Mutating a minibinder against a Variovorax M23 metallopeptidase

The target is an M23 family metallopeptidase from Variovorax.

Target sequence: MHLSRLSSLILRAGVGAVTAATLVACSTPTPLPPMAPLPTYPQQQPAPPAPIARPAPVAPAPQSNPNASFGRPAAGPSTGRFDGNANKGIDIAGRLGEPVLAARAGQVVLVSNALPAYGTMVILKHEDDFITAYAHVSRALVAEGDTVSRGQPIAEMGQTGTDRVKLRFEIRKAGVAVDPEPYLSGRMQ

Starting binder: QSFLESIKEYAIAFKRAYKEYVEEDGEEDELGIEELEVLPFEDMNGNPALLIVIRRKDGTRRGYVIEADRNPEVMLERFLEKLRQ

Predicted complex (target, then binder):
């Protein structure tokens, strides 16, 4: 045997995670005042509802250009810019669970959380040596090997691996991250 | 030397190690891989990785991300382990 031994030992220990909570009786018996008088008033109004949260101000989201090779993968505004160094793509604001769309037709080649800074991510392979990466998603709606169309929902926006709900969107040509905005606008193909 | 040039060298080294591996008797048919691409993949923190995209004989594609390593046999082992999962 000229081959090195491959480690084939897969140790699967069953881990029973038991969260034992010690309940401390926090209530004190306090004598309550006598209950309300005999006849109930007409059905009492519930406690005032919590104030309805005002909708956050919504900046108009950039729309997909039908002449561009890549459509926008989410509806919200871009909040981070590509710089080729610390930022390898753009961030798109949105809400937890908001649909993430395939920017271009292609095939799903990866659904993984193997790179922690990306959280859960989906990678599509496209023609012309392009890939797109969709990071921080809460869950994928597609599986590796799937073929997808432009604009098809492929994931739900999340916060995995980051401190706020957003989509990190990257375009890579021949493995090199490029600024997505010219491709989304149609200035580059 | 730039970081991009270094990652391309890792991809070349991996492809060479993979070619040598599949040319050994008995390994080529067991993997079922008809085509293999290796793309440099720099993560958000600038760490070098490779995205390896395979096409199987039935036409399906699948990708694997592995950490780059100066030793191409380490990268090959990482890839083979992911194939077996």
């Amino acid at each position: 045997m000229h081959l090195s031994r491959l480690s084939s030992l897969i140790l699967r220990a069953g881990v029973g995670a038991v969260t034992a909570a010690t309940l401390v009786a926090c209530s004190t018996p306090t004598p309550l005042p006598p209950m309300a008088p005999l006849p109930t008033y007409p059905q009492q109004q519930p406690a005032p509802p919590a104030p309805i949260a005002r909708p956050a101000p919504v900046a108009p989201a950039p729309q997909s250009n039908p002449n561009a090779s890549f459509g926008r993968p989410a509806a919200g505004p871009s909040t981070g810019r590509f710089d080729g160094n610390a930022n390898k793509g753009i961030d798109i604001a949105g809400r937890l669970g908001e649909p993430v769309l395939a920017a271009r037709a292609g095939q799903v080649v990866l659904v993984s959380n193997a790179l922690p800074a990306y959280g859960t991510m989906v990678i599509l392979k496209h023609e012309d040596d392009f890939i797109t990466a969709y990071a921080h998603v809460s869950r994928a709606l597609v599986a590796e090997g799937d073929t997808v169309s432009r604009g098809q929902p492929i994931a739900e926006m999340g916060q995995t691996g980051t401190d706020r709900v957003k989509l990190r969107f990257e375009i890579r040509k021949a493995g090199v991250a490029v600024d997505p905005e010219p491709y989304l606008s149609g200035r580059m193909q | 030397q730039s970081f991009l040039e270094s990652i391309k060298e890792y991809a070349i080294a991996f492809k060479r190690a993979y070619k040598e591996y599949v040319e050994e008797d008995g390994e080529e048919d067991e993997l079922g891989i008809e085509e293999l691409e290796v793309l440099p993949f720099e993560d958000m923190n600038g760490n070098p990785a490779l995205l390896i995209v395979i096409r199987r004989k039935d036409g399906t594609r699948r990708g694997y991300v592995i950490e780059a390593d100066r030793n191409p046999e380490v990268m090959l082992e990482r890839f083979l382990e992911k194939l077996r999962q």

All structures and outcomes here are computed predictions rather than measurements, and real binding may differ.

Mutant 1. What does Phe41Gln do in the binder's first strand? Result: It ranks worse than the starting design, which remains the incumbent. Phe41 rests against target Leu115, Ile123, Ile131 and Arg172, while glutamine keeps only Leu115. The binder shifts, its Leu39 reaching target Ile131 and its Arg61 leaving target Gln107. A polar amide is probably a poor substitute for a ring on this largely hydrophobic patch.

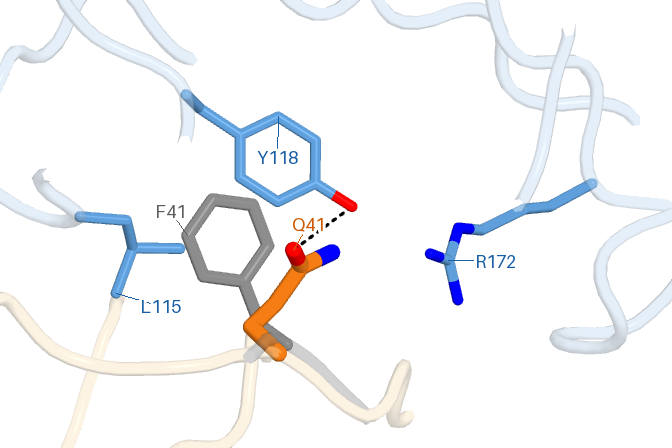
Phe41Gln near target Leu115, Tyr118 and Arg172, with the old side chain gray, the new one orange and target residues blue. Throughout, dashed lines are the polar contacts of just the one model drawn; the description keeps to bonds found in a majority of the models.

Mutant 2. How does Glu27Arg, a charge reversal in the second helix, fare? Result: The ranking stays about level, and the incumbent stands. Neither side chain holds a steady contact with the target, which may be why the charge matters little. The pose does move, bringing binder Asp43 against target Tyr118.

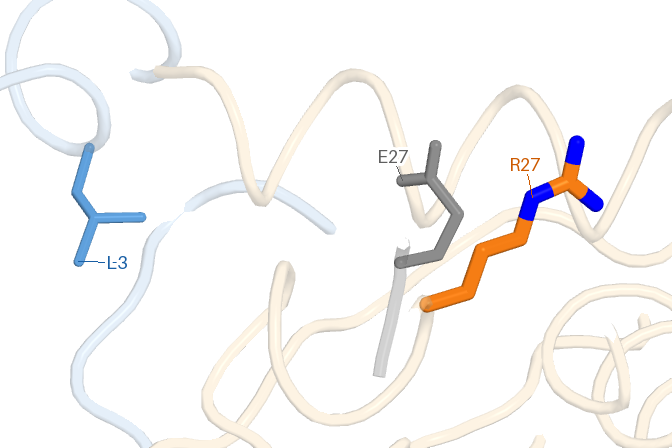
Glu27Arg, shown with target Leu3.

Mutant 3. What about Glu42Val, in the first strand? Result: This is a better predicted binder and becomes the incumbent. Valine gives up the salt bridge to target Lys88 but still packs against that lysine and keeps the backbone hydrogen bond to target Arg172. In the shifted pose, binder Phe41 and Asp43 both gain contact with target Tyr118. Valine's branched side chain favors strands, so it may steady this segment enough to outweigh the lost charge pair.

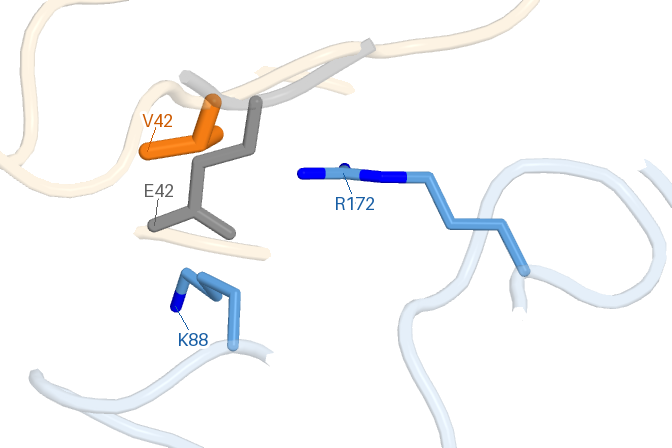
Glu42Val beside target Lys88 and Arg172.

Mutant 4. What happens with Phe41Trp, a larger ring in the first strand? Result: It ranks far worse and is dropped. The incumbent's Phe41 nestles among target Leu115, Tyr118, Ile123, Ile131 and Arg172, but with tryptophan the complex cannot be placed reliably. The double ring is plausibly too bulky for the pocket.

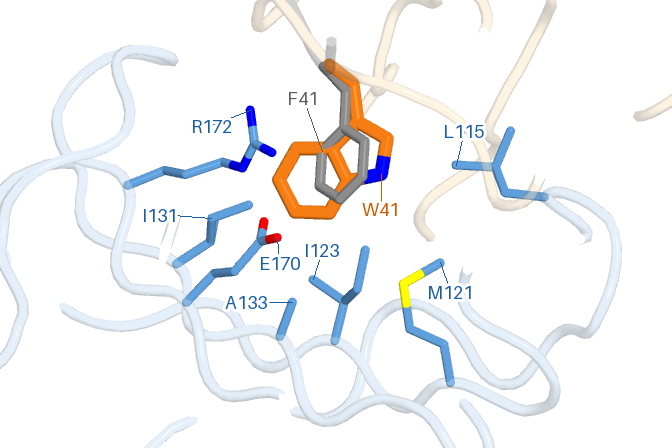
Phe41Trp laid onto the earlier pose, among target residues including Leu115, Ile123, Ile131 and Arg172.

Mutant 5. How does Leu39Phe, on the same strand, compare? Result: The mutation is expected to hurt, so leucine stays. Leu39 only grazes target Ile131, Ala174 and Gly175, whereas phenylalanine presses on target Lys125, Ile131 and Gly175. However, the binder moves, Phe41 loses target Ile131, and binder Met44 loses its backbone hydrogen bond to target Tyr118. The added bulk seems to win local contact by unseating the residues further along.

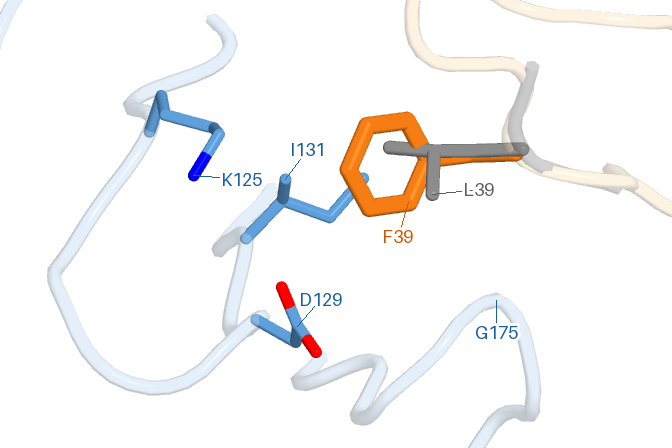
Leu39Phe with target Lys125, Asp129, Ile131 and Gly175.

Mutant 6. What does Phe41Tyr, which adds only a hydroxyl, do? Result: It is a much poorer predicted binder, and the incumbent holds. No dependable pose emerges to replace phenylalanine's fit in the pocket. The hydroxyl may lack room or a hydrogen bonding partner. Together with glutamine and tryptophan, this suggests a site that is particular about both size and polarity.

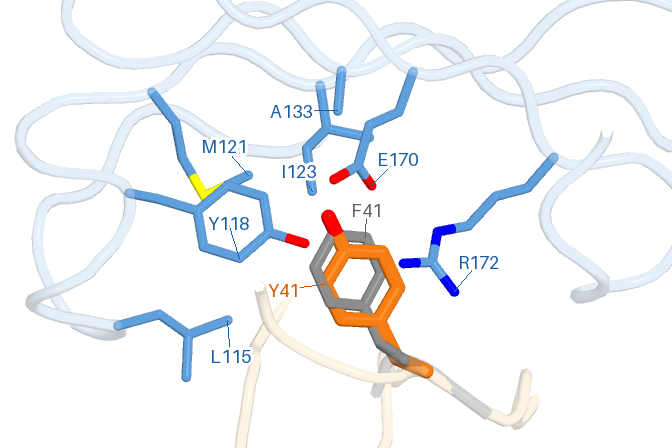
Phe41Tyr among target residues including Leu115, Tyr118, Glu170 and Arg172.

Mutant 7. What follows from Leu39Gly, which removes a first-strand side chain? Result: The mutant ranks far worse and is discarded. Leucine's contact with target Ile131, Ala174 and Gly175 is light, yet without it the model finds no convincing arrangement. Glycine is flexible and a poor strand former, so the damage may lie in the binder's own structure.

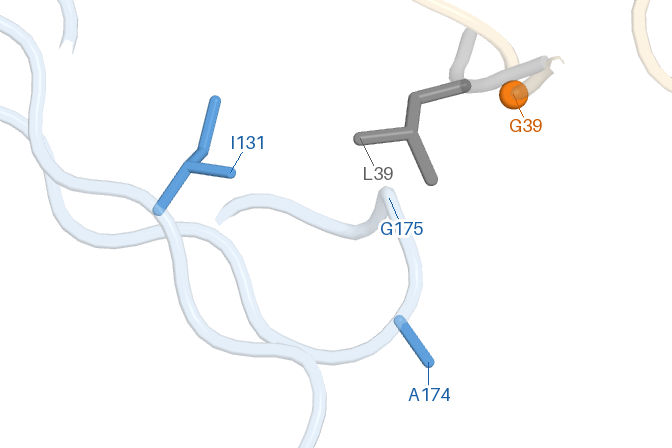
Leu39Gly near target Ile131, Ala174 and Gly175.

Mutant 8. How does Val53Asp play out in the second strand? Result: It makes little predicted difference and is not kept. Aspartate lies against target Val109, as valine does. The binder shifts, its Arg61 meeting target Gly145 and its Gly63 making a backbone hydrogen bond to target Glu144. These gains might offset the cost of a charge beside a hydrophobic residue.

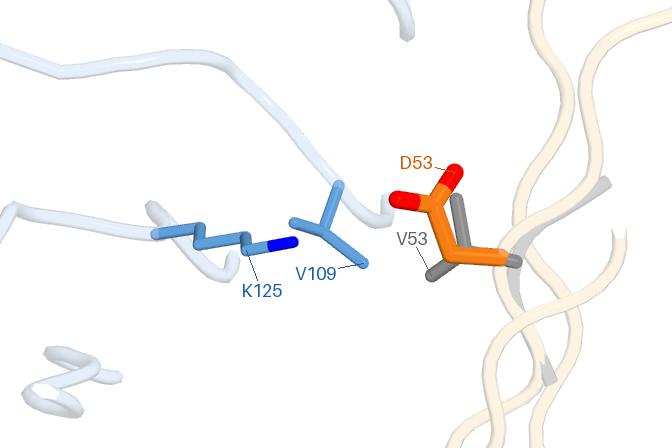
Val53Asp with target Val109 and Lys125.

Mutant 9. What about Leu4Met, in the first helix? Result: It ranks about the same, leaving the incumbent in place. Leucine touches target Val176, while the more flexible methionine settles on no target residue. That contact appears dispensable, at least in this swap.

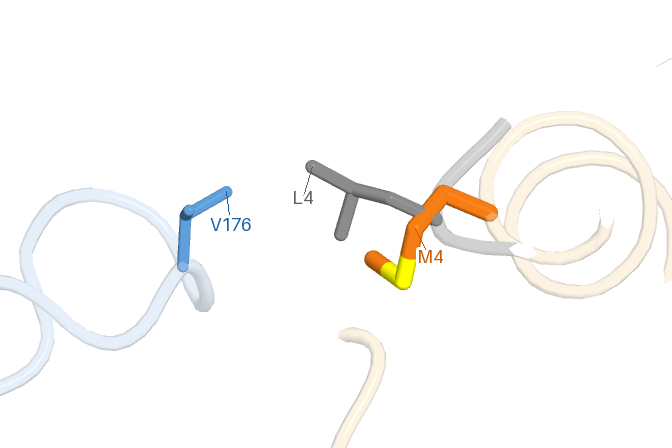
Leu4Met near target Val176.

Mutant 10. What is the effect of Lys8Ser, further along that helix? Result: It ranks worse, so lysine stays. The pose changes, but neither residue has a lasting target contact, so the contacts do not explain the outcome. Serine's weaker preference for helices is one possible cause.

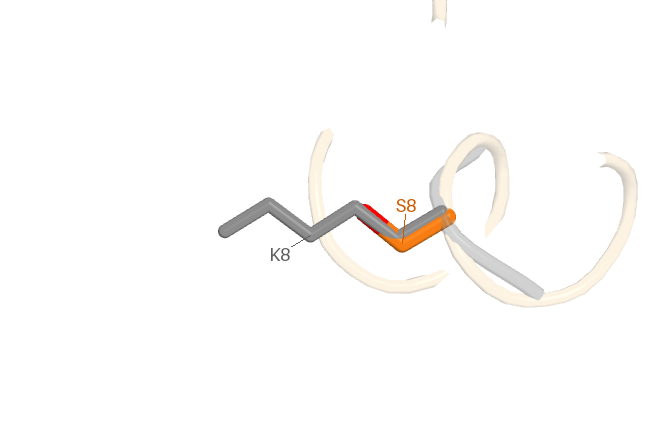
Lys8Ser, with no target residue close enough to draw.

Mutant 11. How does Leu51Tyr fare in the second strand? Result: This mutation is expected to hurt badly and is set aside. Leu51 sits against target Ile123, part of the pocket for binder Phe41, and tyrosine leaves the docking uncertain. A larger ring with a polar tip may crowd this hydrophobic area.

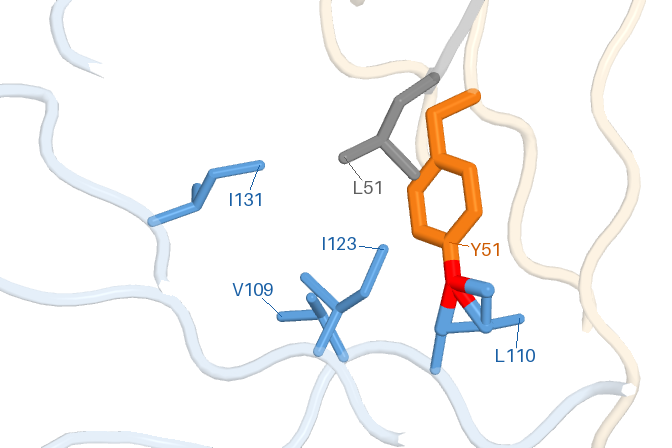
Leu51Tyr with target Val109, Leu110, Ile123 and Ile131.

Mutant 12. What does Leu4Ile do in the first helix? Result: It ranks better and joins Val42 in the new incumbent. Isoleucine keeps the contact with target Val176, and binder Leu39 now packs against target Ala174. Since methionine loses Val176 at no clear cost, the gain probably reflects how isoleucine's shape seats the nearby parts of the binder, more than the contact itself.

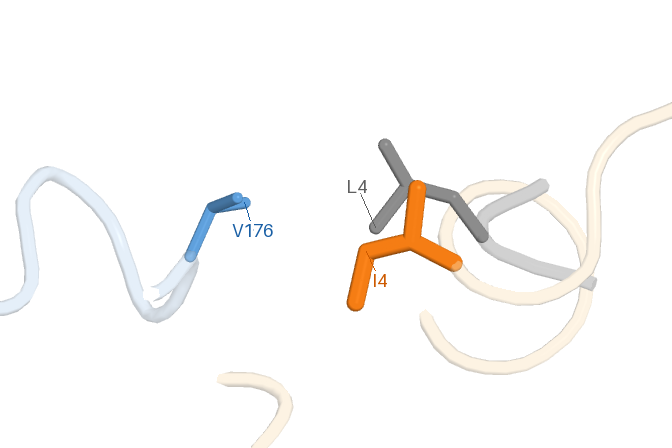
Leu4Ile beside target Val176.

Mutant 13. What happens when Tyr21Gln, Leu39Tyr, Leu76Ser and Arg84His come together? Result: The combination ranks far worse and is dropped. Position 39 trades target Ala174 for Lys125, while the other three, all in helices, have no steady target contact before or after. Binder Phe3, Ile7 and Tyr10 pick up target Leu38, Met35 and Leu32, respectively. Meanwhile binder Phe41 loses target Ile131, Val42 loses target Lys88, and Asp43 loses target Tyr118. This echoes Leu39Phe, though no single mutation can be blamed.

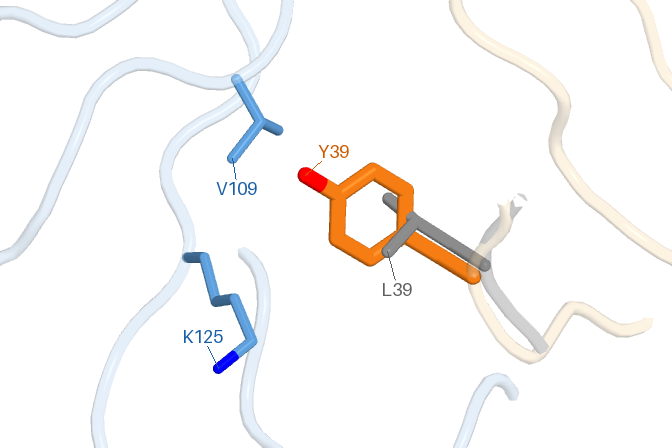
Leu39Tyr with target Val109 and Lys125.

Mutant 14. How do Glu35Ser, Ala49Asn, Arg61His and Val74Ile fare as a set? Result: They give a better predicted binder, and all four enter the incumbent. In the third strand, Arg61 simply packs on target Gln107, whereas His61 adds hydrogen bonds to it, including a backbone one, and also touches target Lys125. Second-strand Asn49 brushes target Leu115, while positions 35 and 74 remain without steady contacts. Binder Pro40 gains target Gly175, and binder Leu51 loses target Ile123. Histidine's hydrogen bonds are a plausible contributor, but it is never tested alone.

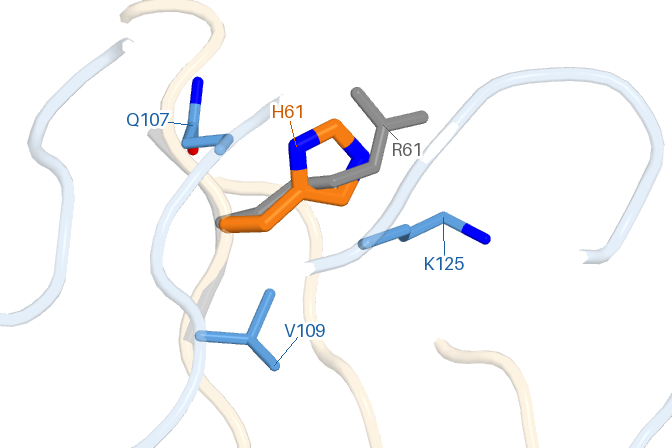
Arg61His with target Gln107, Val109 and Lys125.

Mutant 15. What comes of Ile4Ala, Ser6Glu, Asn45Phe and Glu73Leu together? Result: The mutant ranks far worse, and the incumbent stays. In the first helix, Ala4 loses target Val176 and Glu6 loses target Pro39. Loop residue Asn45 skims target Gln43 and Ala117, while Phe45 rests firmly on Ala117. Position 73 has no steady partner either way. The pose shifts, and binder Pro40 leaves target Gly175. The losses seem to outweigh the new packing, though their shares cannot be separated.

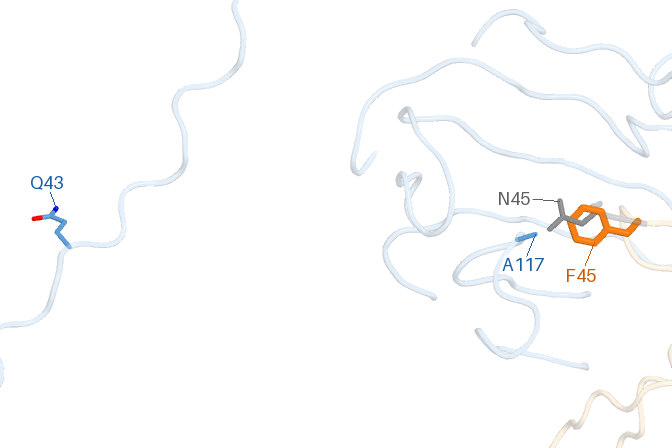
Asn45Phe near target Gln43 and Ala117.

Mutant 16. What about Glu9Met, Met44Lys, Val65Ile and Glu73Asp combined? Result: This is a much poorer predicted binder, and none of the four is kept. Lys44 retains target Ala117 but loses methionine's packing and backbone hydrogen bond with target Tyr118. Met9 loses target Met35, Ile65 extends from target Leu115 to Leu110 and Ala114, and position 73 still has no steady contact. As the binder moves, its Ile4 and Pro40 lose their partners, and its Leu39 swaps target Ala174 for Ile131, Arg172 and Gly175. A charge beside Tyr118 is a reasonable suspect, but an unproven one.

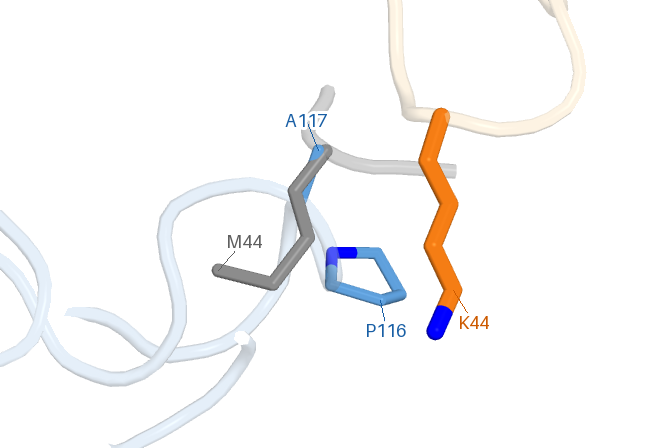
Met44Lys beside target Pro116 and Ala117.

The best design overall is mutant 14, carrying Leu4Ile, Glu35Ser, Glu42Val, Ala49Asn, Arg61His and Val74Ile. It ranks far better than the start, and its interface is predicted with confidence.

Final binder: QSFIESIKEYAIAFKRAYKEYVEEDGEEDELGIESLEVLPFVDMNGNPNLLIVIRRKDGTHRGYVIEADRNPEIMLERFLEKLRQ

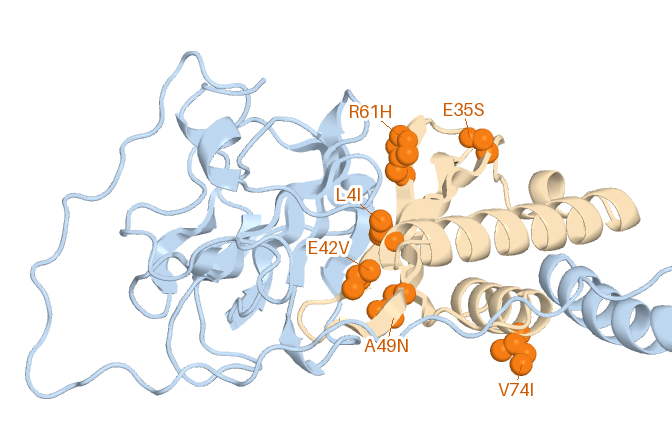
The final complex, with the target pale blue, the binder pale orange and the side chains that differ from the start as orange spheres.

What does this target want? The predictions favor an interface centered on the binder's first strand. Position 41 needs phenylalanine, of the residues tried, in the pocket of target Leu115, Tyr118, Ile123, Ile131 and Arg172. Valine beats glutamate at 42, where the backbone bonds to target Arg172 and the salt bridge is dispensable. Leucine suits 39, and isoleucine is preferred at 4, against target Val176.

Around that center, the favored design keeps hydrophobic Met44 on target Ala117 and Tyr118, hydrogen-bonding His61 on target Gln107, and Gly63 paired backbone to backbone with target Val109. Binder Glu37 and Arg62 form salt bridges with target Lys125 and Glu144, and the binder's helices meet the target's N-terminal region. None of these contacts is tested in isolation.

The predictions argue against polar or oversized side chains at 41, a ring or glycine at 39, tyrosine at 51 and serine at 8. They also give little reason to chase extra contacts that pull the first strand from its place on the target.